Side-chain replacements in a minibinder against a Rothia terrae protein

The target was a TIGR03089 family protein from Rothia terrae.

Target sequence: MSSLSVSRFLETLKKRQSPSLIWYSAPGERVELSGRVFDNWVAKTANFLVEELDVEVEDSVMLPPQLHWRTLAIAVAGLQVGATIVQHAEDARAAFAFSPEDLDGADAEYAVLIERSALGMRYMGEVPASLDAVDYAAEVRSFADVYMGFNHPETTTPAFESLSHAEILHAANNLAEKLPQALPSAIQAVEISGDLTHPSTLTQFFAAQIAGYATVVLDPEIDFESTGRRDKIFSDEKALPYPSL

Starting binder sequence: MNVVRMPASPNNPYPPTIERDPDGRGLNLTVDFPDGRIYVLYPSSDSPEDVARRARLREVLDARGYDPDEIDRLL

Co-folded model of the target and the binder:
């Protein structure tokens, strides 16, 4: 029914055998994760945040704005452990980026690089010798797929800049109630297309999942429109853009 | 017709299965895990975009412990 916390949301999600997150990128790249598999990645990431990066409740974690199946897992894990998602690295416990130049001059205790390639098991780009970066893809896979930490948000813990965890979840539950009424009965998925600097993106992601829809995420670096790929993906996935409500 | 299963290892418990794409676009690399799938096309064309994609994929496959020259022989 309603999700009262990120942990309760994940308990419900992990029971889904059907796709929860579908990622498309360059021609011929598709990633499909069930709710259970997405939860496994969230749990591994939550353990990584606490055990490797020393993230504590209300610590700031900066995420890159680009949607990716990995950044969605990192965002949800950050919320699970009570971190606050921020757009700036200043005084952050950890700053995540896809490239080293986005970490240049970052004032965060940990600089973390995210590999974009679906098959990549480590960061494949060049890393300057002056940057002491943690490799997310390489490190995260060694952590448990059940969250073992004790860090949990309170209802008033900041989740996204000034918004609390309760506010994000309340908004998501309200949207989830409206979503089936705004979509044809044949639709089984919705596209999430915002960026992670806006809390509405996570709110829509949670709402779609709570309402039982798969989420389709298209790599923001790829042109899906002029090639006709977007229409074919939506047809194949029985998807529509997240509707205006 | 040619299905190749790469060997599993402790660092790569879900190795890709490699098949020739029936439309001749290259090799379909599929990683299947219990409730999910990664699909990647290893392209055969010589377009600048596909040459660059193939080069990056060769690096990724090498890092997973696979010989990129053996992969190319399957094209």
């Amino acid at each position: 029914m309603s999700s009262l916390s990120v942990s309760r949301f994940l308990e419900t999600l992990k029971k889904r055998q059907s796709p929860s997150l579908i990622w498309y990128s360059a021609p011929g790249e598709r990633v499909e994760l069930s709710g259970r598999v997405f939860d496994n990645w969230v749990a591994k990431t939550a353990n990584f945040l606490v055990e490797e990066l020393d993230v504590e409740v209300e610590d700031s974690v900066m995420l890159p704005p680009q949607l990716h199946w990995r950044t969605l897992a990192i965002a949800v894990a950050g919320l699970q452990v009570g971190a606050t998602i921020v757009q700036h690295a200043e005084d952050a416990r950890a700053a995540f980026a896809f490239s080293p130049e986005d970490l240049d001059g970052a004032d965060a205790e940990y600089a973390v690089l995210i590999e974009r390639s679906a098959l990549g098991m480590r960061y494949m780009g060049e890393v300057p010798a002056s940057l002491d970066a943690v490799d997310y893809a390489a490190e995260v896979r060694s952590f448990a797929d059940v969250y073992m930490g004790f860090n949990h948000p309170e209802t008033t813990t900041p989740a996204f800049e000034s918004l609390s965890h309760a506010e994000i979840l309340h908004a998501a539950n309200n949207l989830a109630e409206k979503l089936p009424q705004a979509l044809p009965s044949a639709i089984q998925a919705v596209e999430i297309s915002g960026d992670l600097t806006h809390p509405s993106t996570l709110t829509q992601f949670f709402a779609a999942q709570i309402a039982g829809y798969a989420t389709v995420v298209l790599d923001p670096e790829i042109d899906f429109e002029s090639t006709g790929r977007r229409d074919k993906i939506f047809s194949d996935e029985k998807a529509l853009p997240y509707p205006s409500l | 017709m040619n299905v190749v299963r790469m060997p599993a290892s402790p660092n790569n418990p879900y190795p890709p299965t490699i098949e020739r794409d029936p439309d001749g676009r290259g090799l379909n690399l599929t990683v299947d895990f219990p409730d999910g799938r990664i699909y990647v096309l290893y392209p055969s064309s010589d377009s600048p975009e596909d040459v660059a994609r193939r080069a990056r994929l060769r690096e990724v496959l090498d890092a997973r412990g696979y010989d990129p020259d053996e992969i190319d022989r399957l094209l």

All structures and binding effects described here were computed, and none was measured.

According to the structural model, N11I left binding about the same as in the starting design. This binder loop position only grazed target M121 and R141, whether it held asparagine or isoleucine, so the hydrophobic side chain probably had little to bury itself against. The starting design remained the parent, meaning the best design so far and the basis for the next variant.

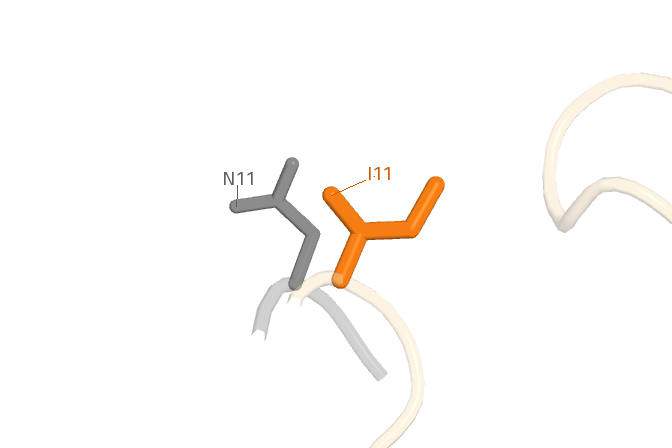
Close-up of N11I, with the old side chain gray and the new one orange; target residues, blue in close-ups, are too distant to be drawn here. In every panel, a dashed line is a polar contact in that particular model; a bond that most other predictions lack is treated as absent in the text.

For F33M+I38Q+L41H, the predicted verdict was a greatly impaired binder. In the parent, F33 on the binder's third strand lay against target L33 and V37. On the fourth strand, I38 touched target V31, A118 and L119, while L41 packed against target G28 and shared a backbone hydrogen bond with it. The variant could not be placed reliably on the target. Making hydrophobic contact residues polar was a plausible cause, but no single replacement could be blamed, and the parent was kept.

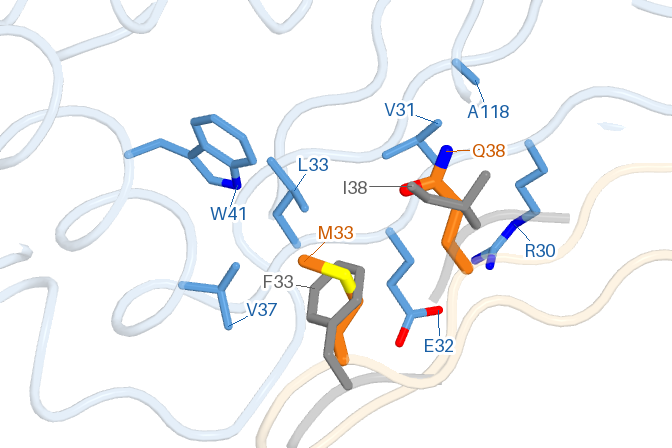
I38Q and F33M, laid onto the parent's pose, with target R30, V31, E32, L33, V37, W41 and A118.

With E59V+A63D, binding was expected to rise far above that of the parent. Both positions sat on the binder's first helix. E59 had scarcely reached target M124, whereas V59 packed against it. D63 kept the alanine's contact with M124 and added packing and a salt bridge with target R122. Elsewhere, binder L29 met target L119 and binder V60 met target G120, while I38 left target A118. The charge pair and the added packing may both have helped. This variant became the parent.

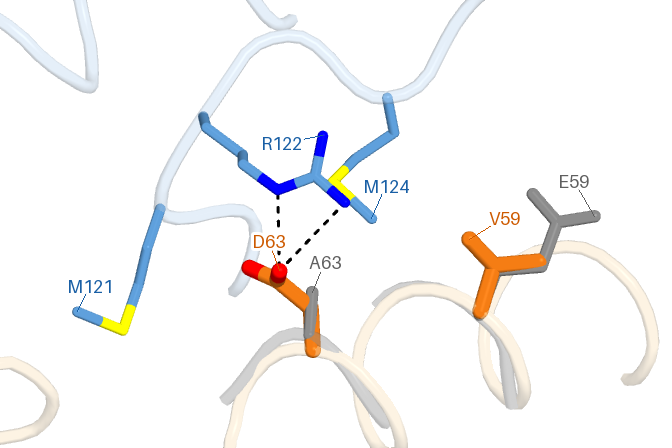
A63D and E59V with target M121, R122 and M124.

R37W was expected to weaken the complex greatly. Binder R37, on the fourth strand, shared a backbone hydrogen bond with target E32. Tryptophan kept it, added another hydrogen bond to E32 and packed against target R30 and E32, while target M124 traded its contact with binder D63 for one with R56. These contacts did not explain the drop, a reminder that a larger contact surface need not be a better one. The parent kept its arginine.

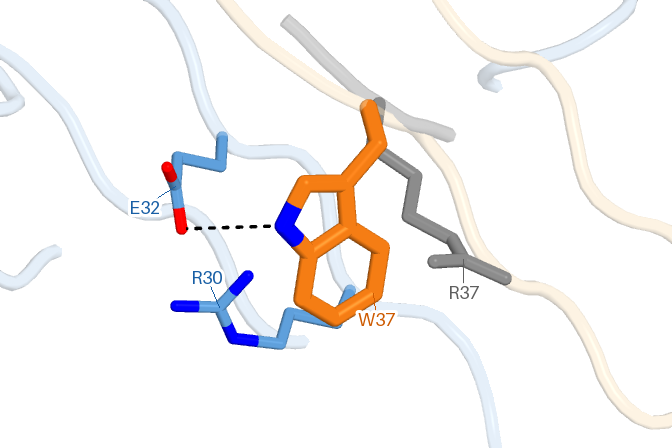
R37W with target R30 and E32.

The Y39T variant was predicted to bind about as well as the parent. Threonine lost the tyrosine's packing against target G28 but preserved this fourth-strand position's backbone hydrogen bond to target R30, which needs no aromatic ring. Binder F33 gained contact with target L33 and V37, perhaps offsetting the loss of the L29 and V60 contacts with target L119 and G120 and of the L41 hydrogen bond to target G28. The parent was unchanged.

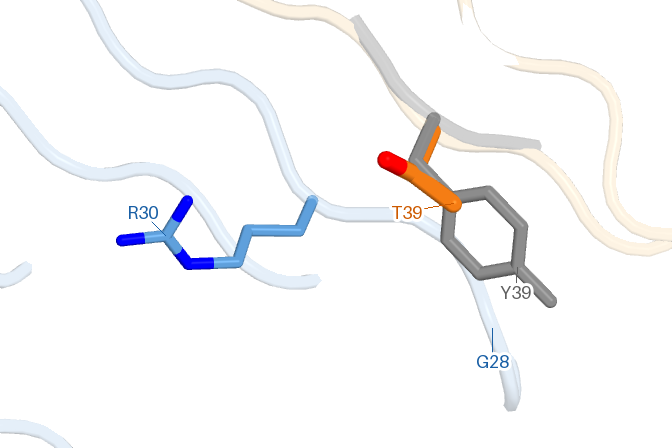
Y39T with target G28 and R30.

In the model, L29G+L41R sharply decreased binding. Glycine removed the third-strand side chain that had rested on target L119. Arginine at binder position 41 kept both the backbone bond and the packing with target G28. Binder V40 also gained target E29, and D63 lost target M124. Lost hydrophobic contact and a more flexible strand could have explained the result, although the arginine could not be cleared. Neither replacement was kept.

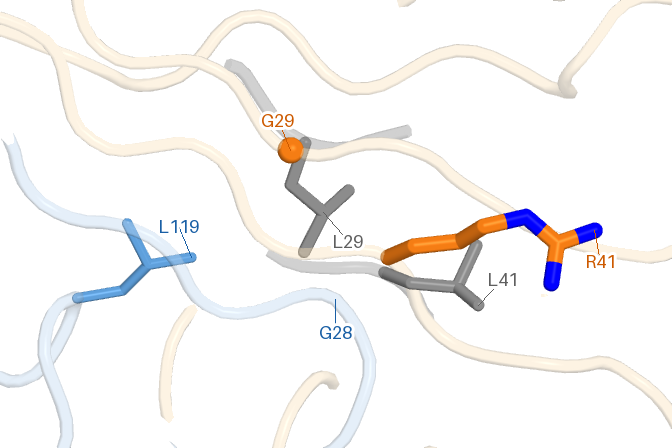
L41R and L29G with target G28 and L119.

The computed verdict on P34S+L41R+D63A was a severely impaired binder. In the parent, loop residue P34 had brushed target R36, L41 had paired with target G28, and D63 had formed the salt bridge to target R122 while touching M124. No dependable arrangement emerged for the variant. Losing the salt bridge, loosening the loop or adding a charge to the strand could each have contributed, and all were discarded.

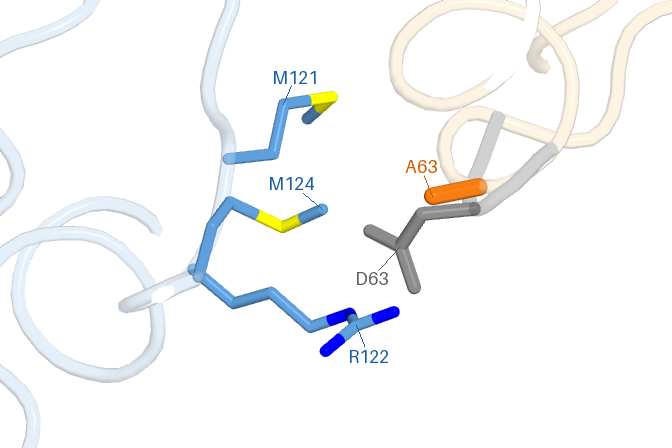
D63A with target M121, R122 and M124.

With L29R+I38V+V40L, binding was expected to fall far below the parent's. All three original strand residues had touched target L119, and I38 had also touched target V31. The variant's position on the target was too uncertain for its contacts to be read. Putting a charge into this hydrophobic cluster while resizing its other members probably spoiled the fit around L119. The parent stood.

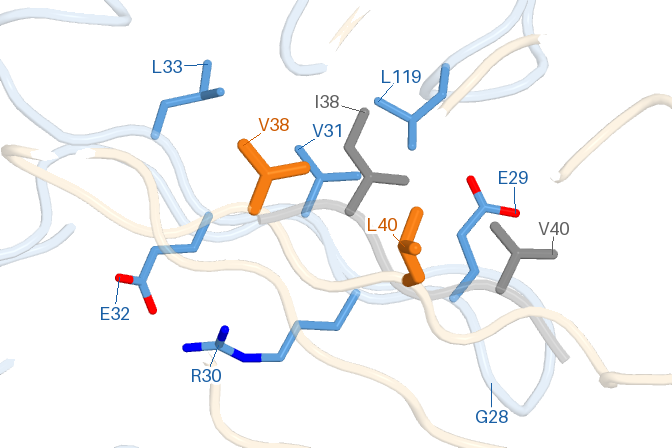
I38V and V40L with target G28, E29, R30, V31, E32, L33 and L119.

Y39T+V59E+V60Q was expected to strengthen the complex. On the binder helix, Q60 kept the valine's packing against target L119, G120 and M124 and added a hydrogen bond to target S117, something a valine side chain cannot offer. The restored E59 touched M124 and formed a salt bridge with target R122, while T39 again gave up target G28 and kept its backbone bond to target R30.

Nearby, binder R53 exchanged packing on target A26 for a hydrogen bond to the backbone of P27, and binder R64 settled against target L119. The L41 bond to target G28 and the D63 contact with target M124 disappeared. Because Y39T alone had been neutral, the helix pair was the likelier source of the gain. This variant became the parent.

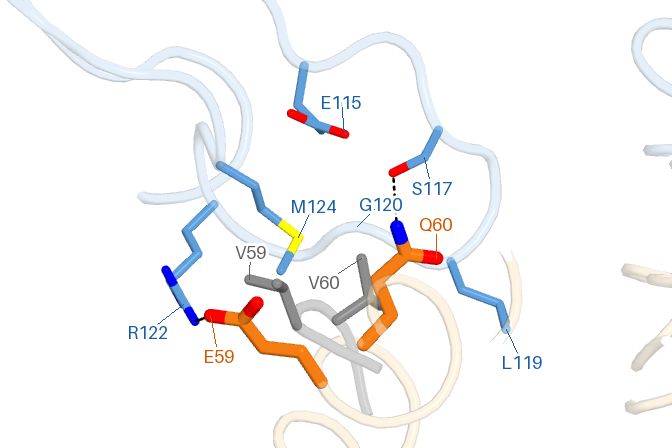
V60Q and V59E with target E115, S117, L119, G120, R122 and M124.

The E59L variant was predicted to bind far worse. It removed the glutamate that had paired with target R122 and touched M124, and the model found no trustworthy placement. Leucine cannot form a salt bridge, but an earlier parent had carried uncharged valine here, so lost charge was at most a partial explanation. E59 was retained.

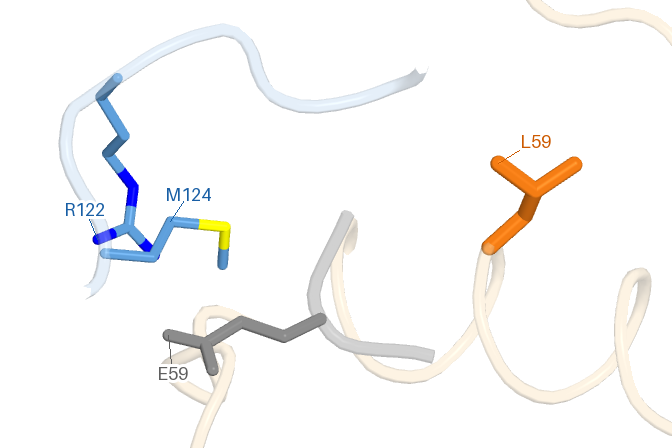
E59L, laid onto the parent's pose, with target R122 and M124.

According to the structural model, V31F increased binding. Valine on the binder's third strand had made no consistent contact, whereas the larger phenylalanine reached target L119. Binder R53 also switched from hydrogen bonding with target P27 to packing against it. This replacement was made alone, so the gain belonged to it, most likely because the ring extended the hydrophobic surface around L119. It was carried into the new parent.

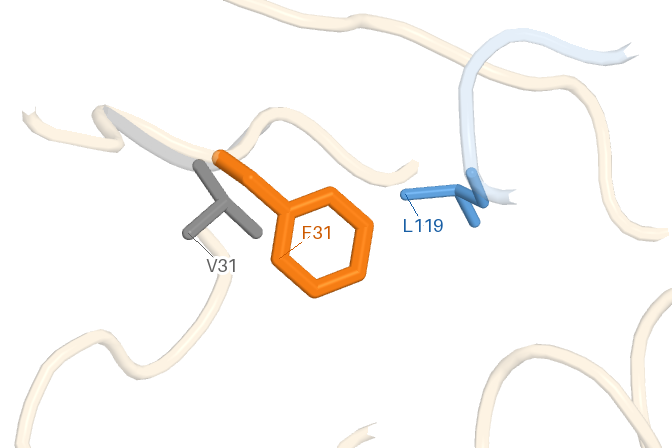
V31F with target L119.

For I38V+T39S+R53A, the prediction was a roughly equivalent binder. The smaller fourth-strand residues did the same jobs, with V38 against target A118 and L119, and S39 bonded through its backbone to target R30. Alanine on the helix lost most of the R53 contact with target P27, while binder V40 picked up target E29. The trimmed atoms seemed dispensable, but the parent stayed.

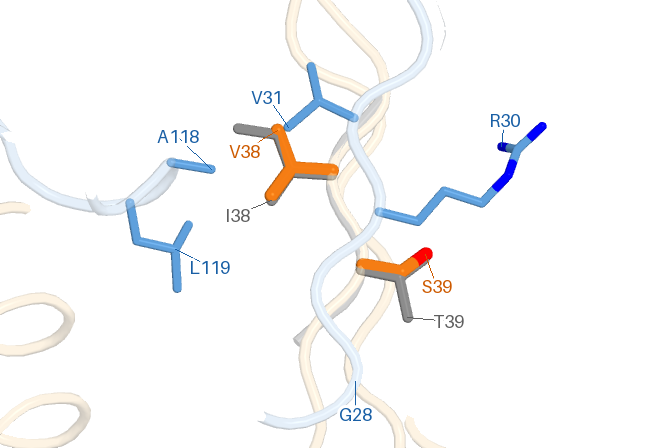
I38V and T39S with target G28, R30, V31, A118 and L119.

With R25D+E59Q, binding was expected to stay about level. Binder loop residue R25 had sat near the similarly charged target R229, and aspartate removed that pairing without forming a lasting contact. Q59 kept the packing against target M124 but lost the salt bridge to R122. Either both changes were minor, or relief from repulsion balanced the lost attraction. Neither was carried forward.

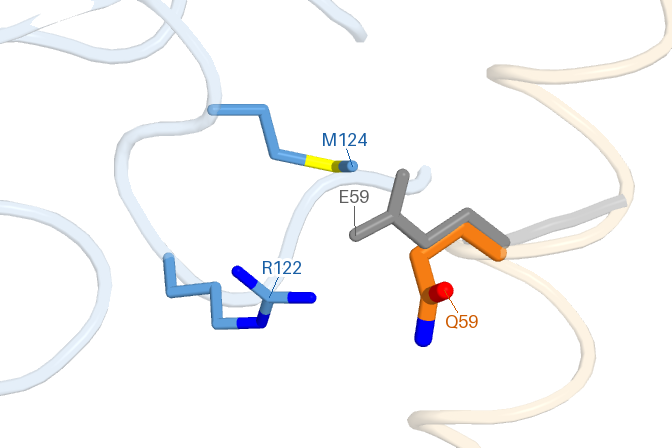
E59Q with target R122 and M124.

F33D was expected to weaken the complex. In this parent, the third-strand phenylalanine leaned on target L119, whereas aspartate found no stable partner. Binder R53 and Q60 also lost their contacts with target P27 and G120, respectively. A short, charged side chain was presumably a poor substitute for a ring beside a leucine, and F33 was kept.

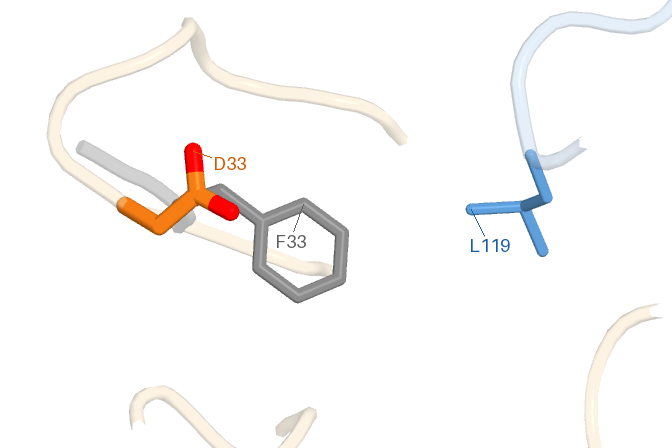
F33D with target L119.

The D63Y+R64M variant was predicted to bind worse. On the binder helix, Y63 packed against target M121 and R122 in place of the salt bridge. M64 still touched M121 but lost the arginine's packing against target L119 and its hydrogen bond to that residue's backbone. Binder Q60 also lost target G120 and M124. The new packing apparently did not repay these losses, and the parent remained.

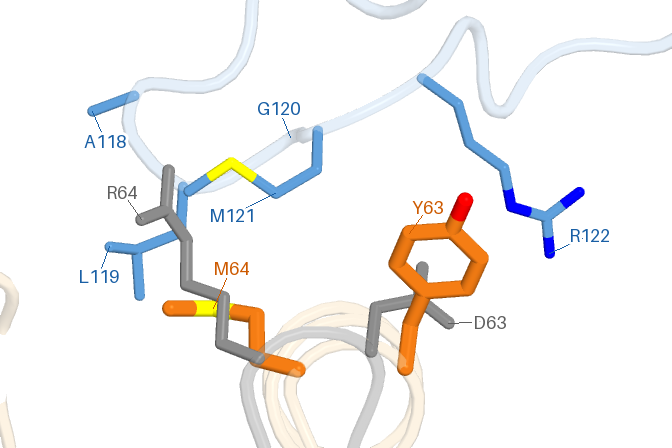
R64M and D63Y with target A118, L119, G120, M121 and R122.

In the model, L41R+L57F+R64F decreased binding. Binder position 41 shifted from target P27 to G28. On the helix, F57 packed against target L119, which leucine had only skimmed, and F64 kept contact with target L119 and M121 but could not hydrogen bond to the L119 backbone. Binder R53 and Q60 again lost target P27 and G120. The missing bond was a plausible cause, shared with R64M, although L41R had also appeared only in poorer variants. The parent was kept.

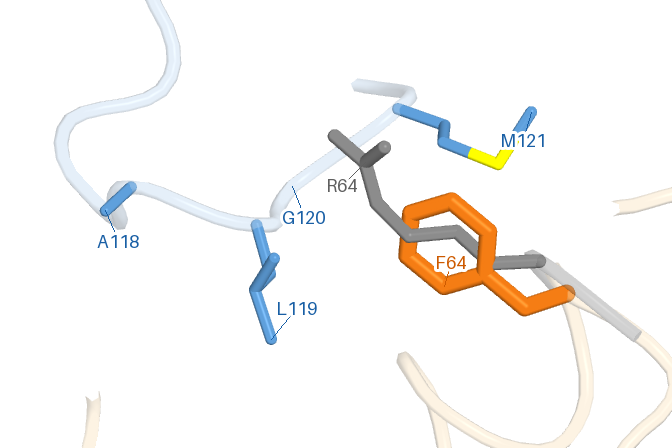
R64F with target A118, L119, G120 and M121.

The predicted verdict on R25D+D63A was an approximately equivalent binder. D25 again removed the positive charge near target R229. A63 gave up the salt bridge to target R122 and only grazed M121, and binder Q60 lost target M124. Unlike the earlier variant containing D63A, this one still had E59 available to pair with R122, which may have softened the loss, as may R25D. The parent was unchanged.

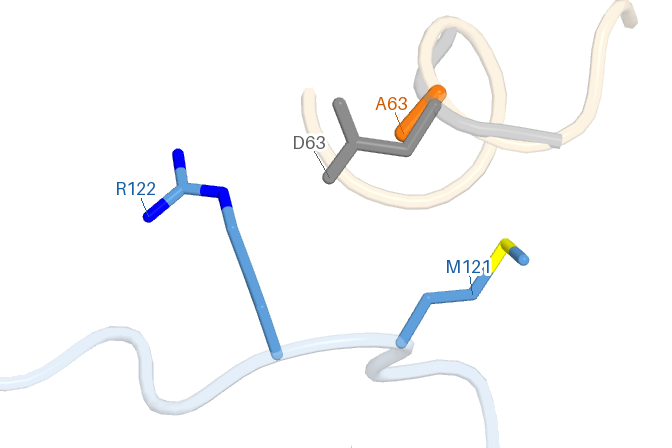
D63A with target M121 and R122.

The best design overall was therefore V31F+Y39T+V60Q+A63D, with position 59 back at its original glutamate. It was predicted to bind far better than the starting design, and its interface was modelled with confidence.

Final binder sequence: MNVVRMPASPNNPYPPTIERDPDGRGLNLTFDFPDGRITVLYPSSDSPEDVARRARLREQLDDRGYDPDEIDRLL

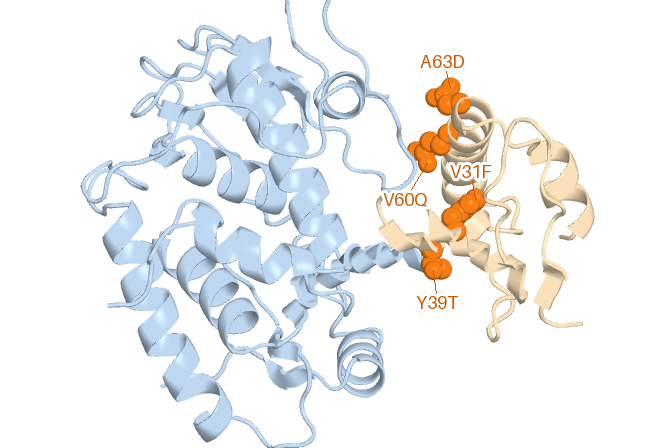
The whole final complex, with the target pale blue, the binder pale orange and the side chains that differ from the start shown as orange spheres.

Taken together, the predictions favored a binder that surrounded target L119 with hydrophobic side chains: phenylalanines at 31 and 33, isoleucine or valine at 38, and valine at 40. Beside this cluster, the fourth strand paired through its backbone with target R30 and E32. Binder position 39 accepted tyrosine, threonine or serine, whereas position 37 strongly preferred arginine to tryptophan.

On the binder helix, the predictions favored polar side chains with specific partners: Q60 for target S117, R64 for the backbone of target L119, and acids at 59 and 63 for target R122. Either acid could be given up alongside R25D while the other remained. The clearest things to avoid were aspartate at 33, tryptophan at 37 and leucine at 59, each tested alone. Combined replacements also argued, less directly, against making position 38 polar or giving up L29, L41 or R64.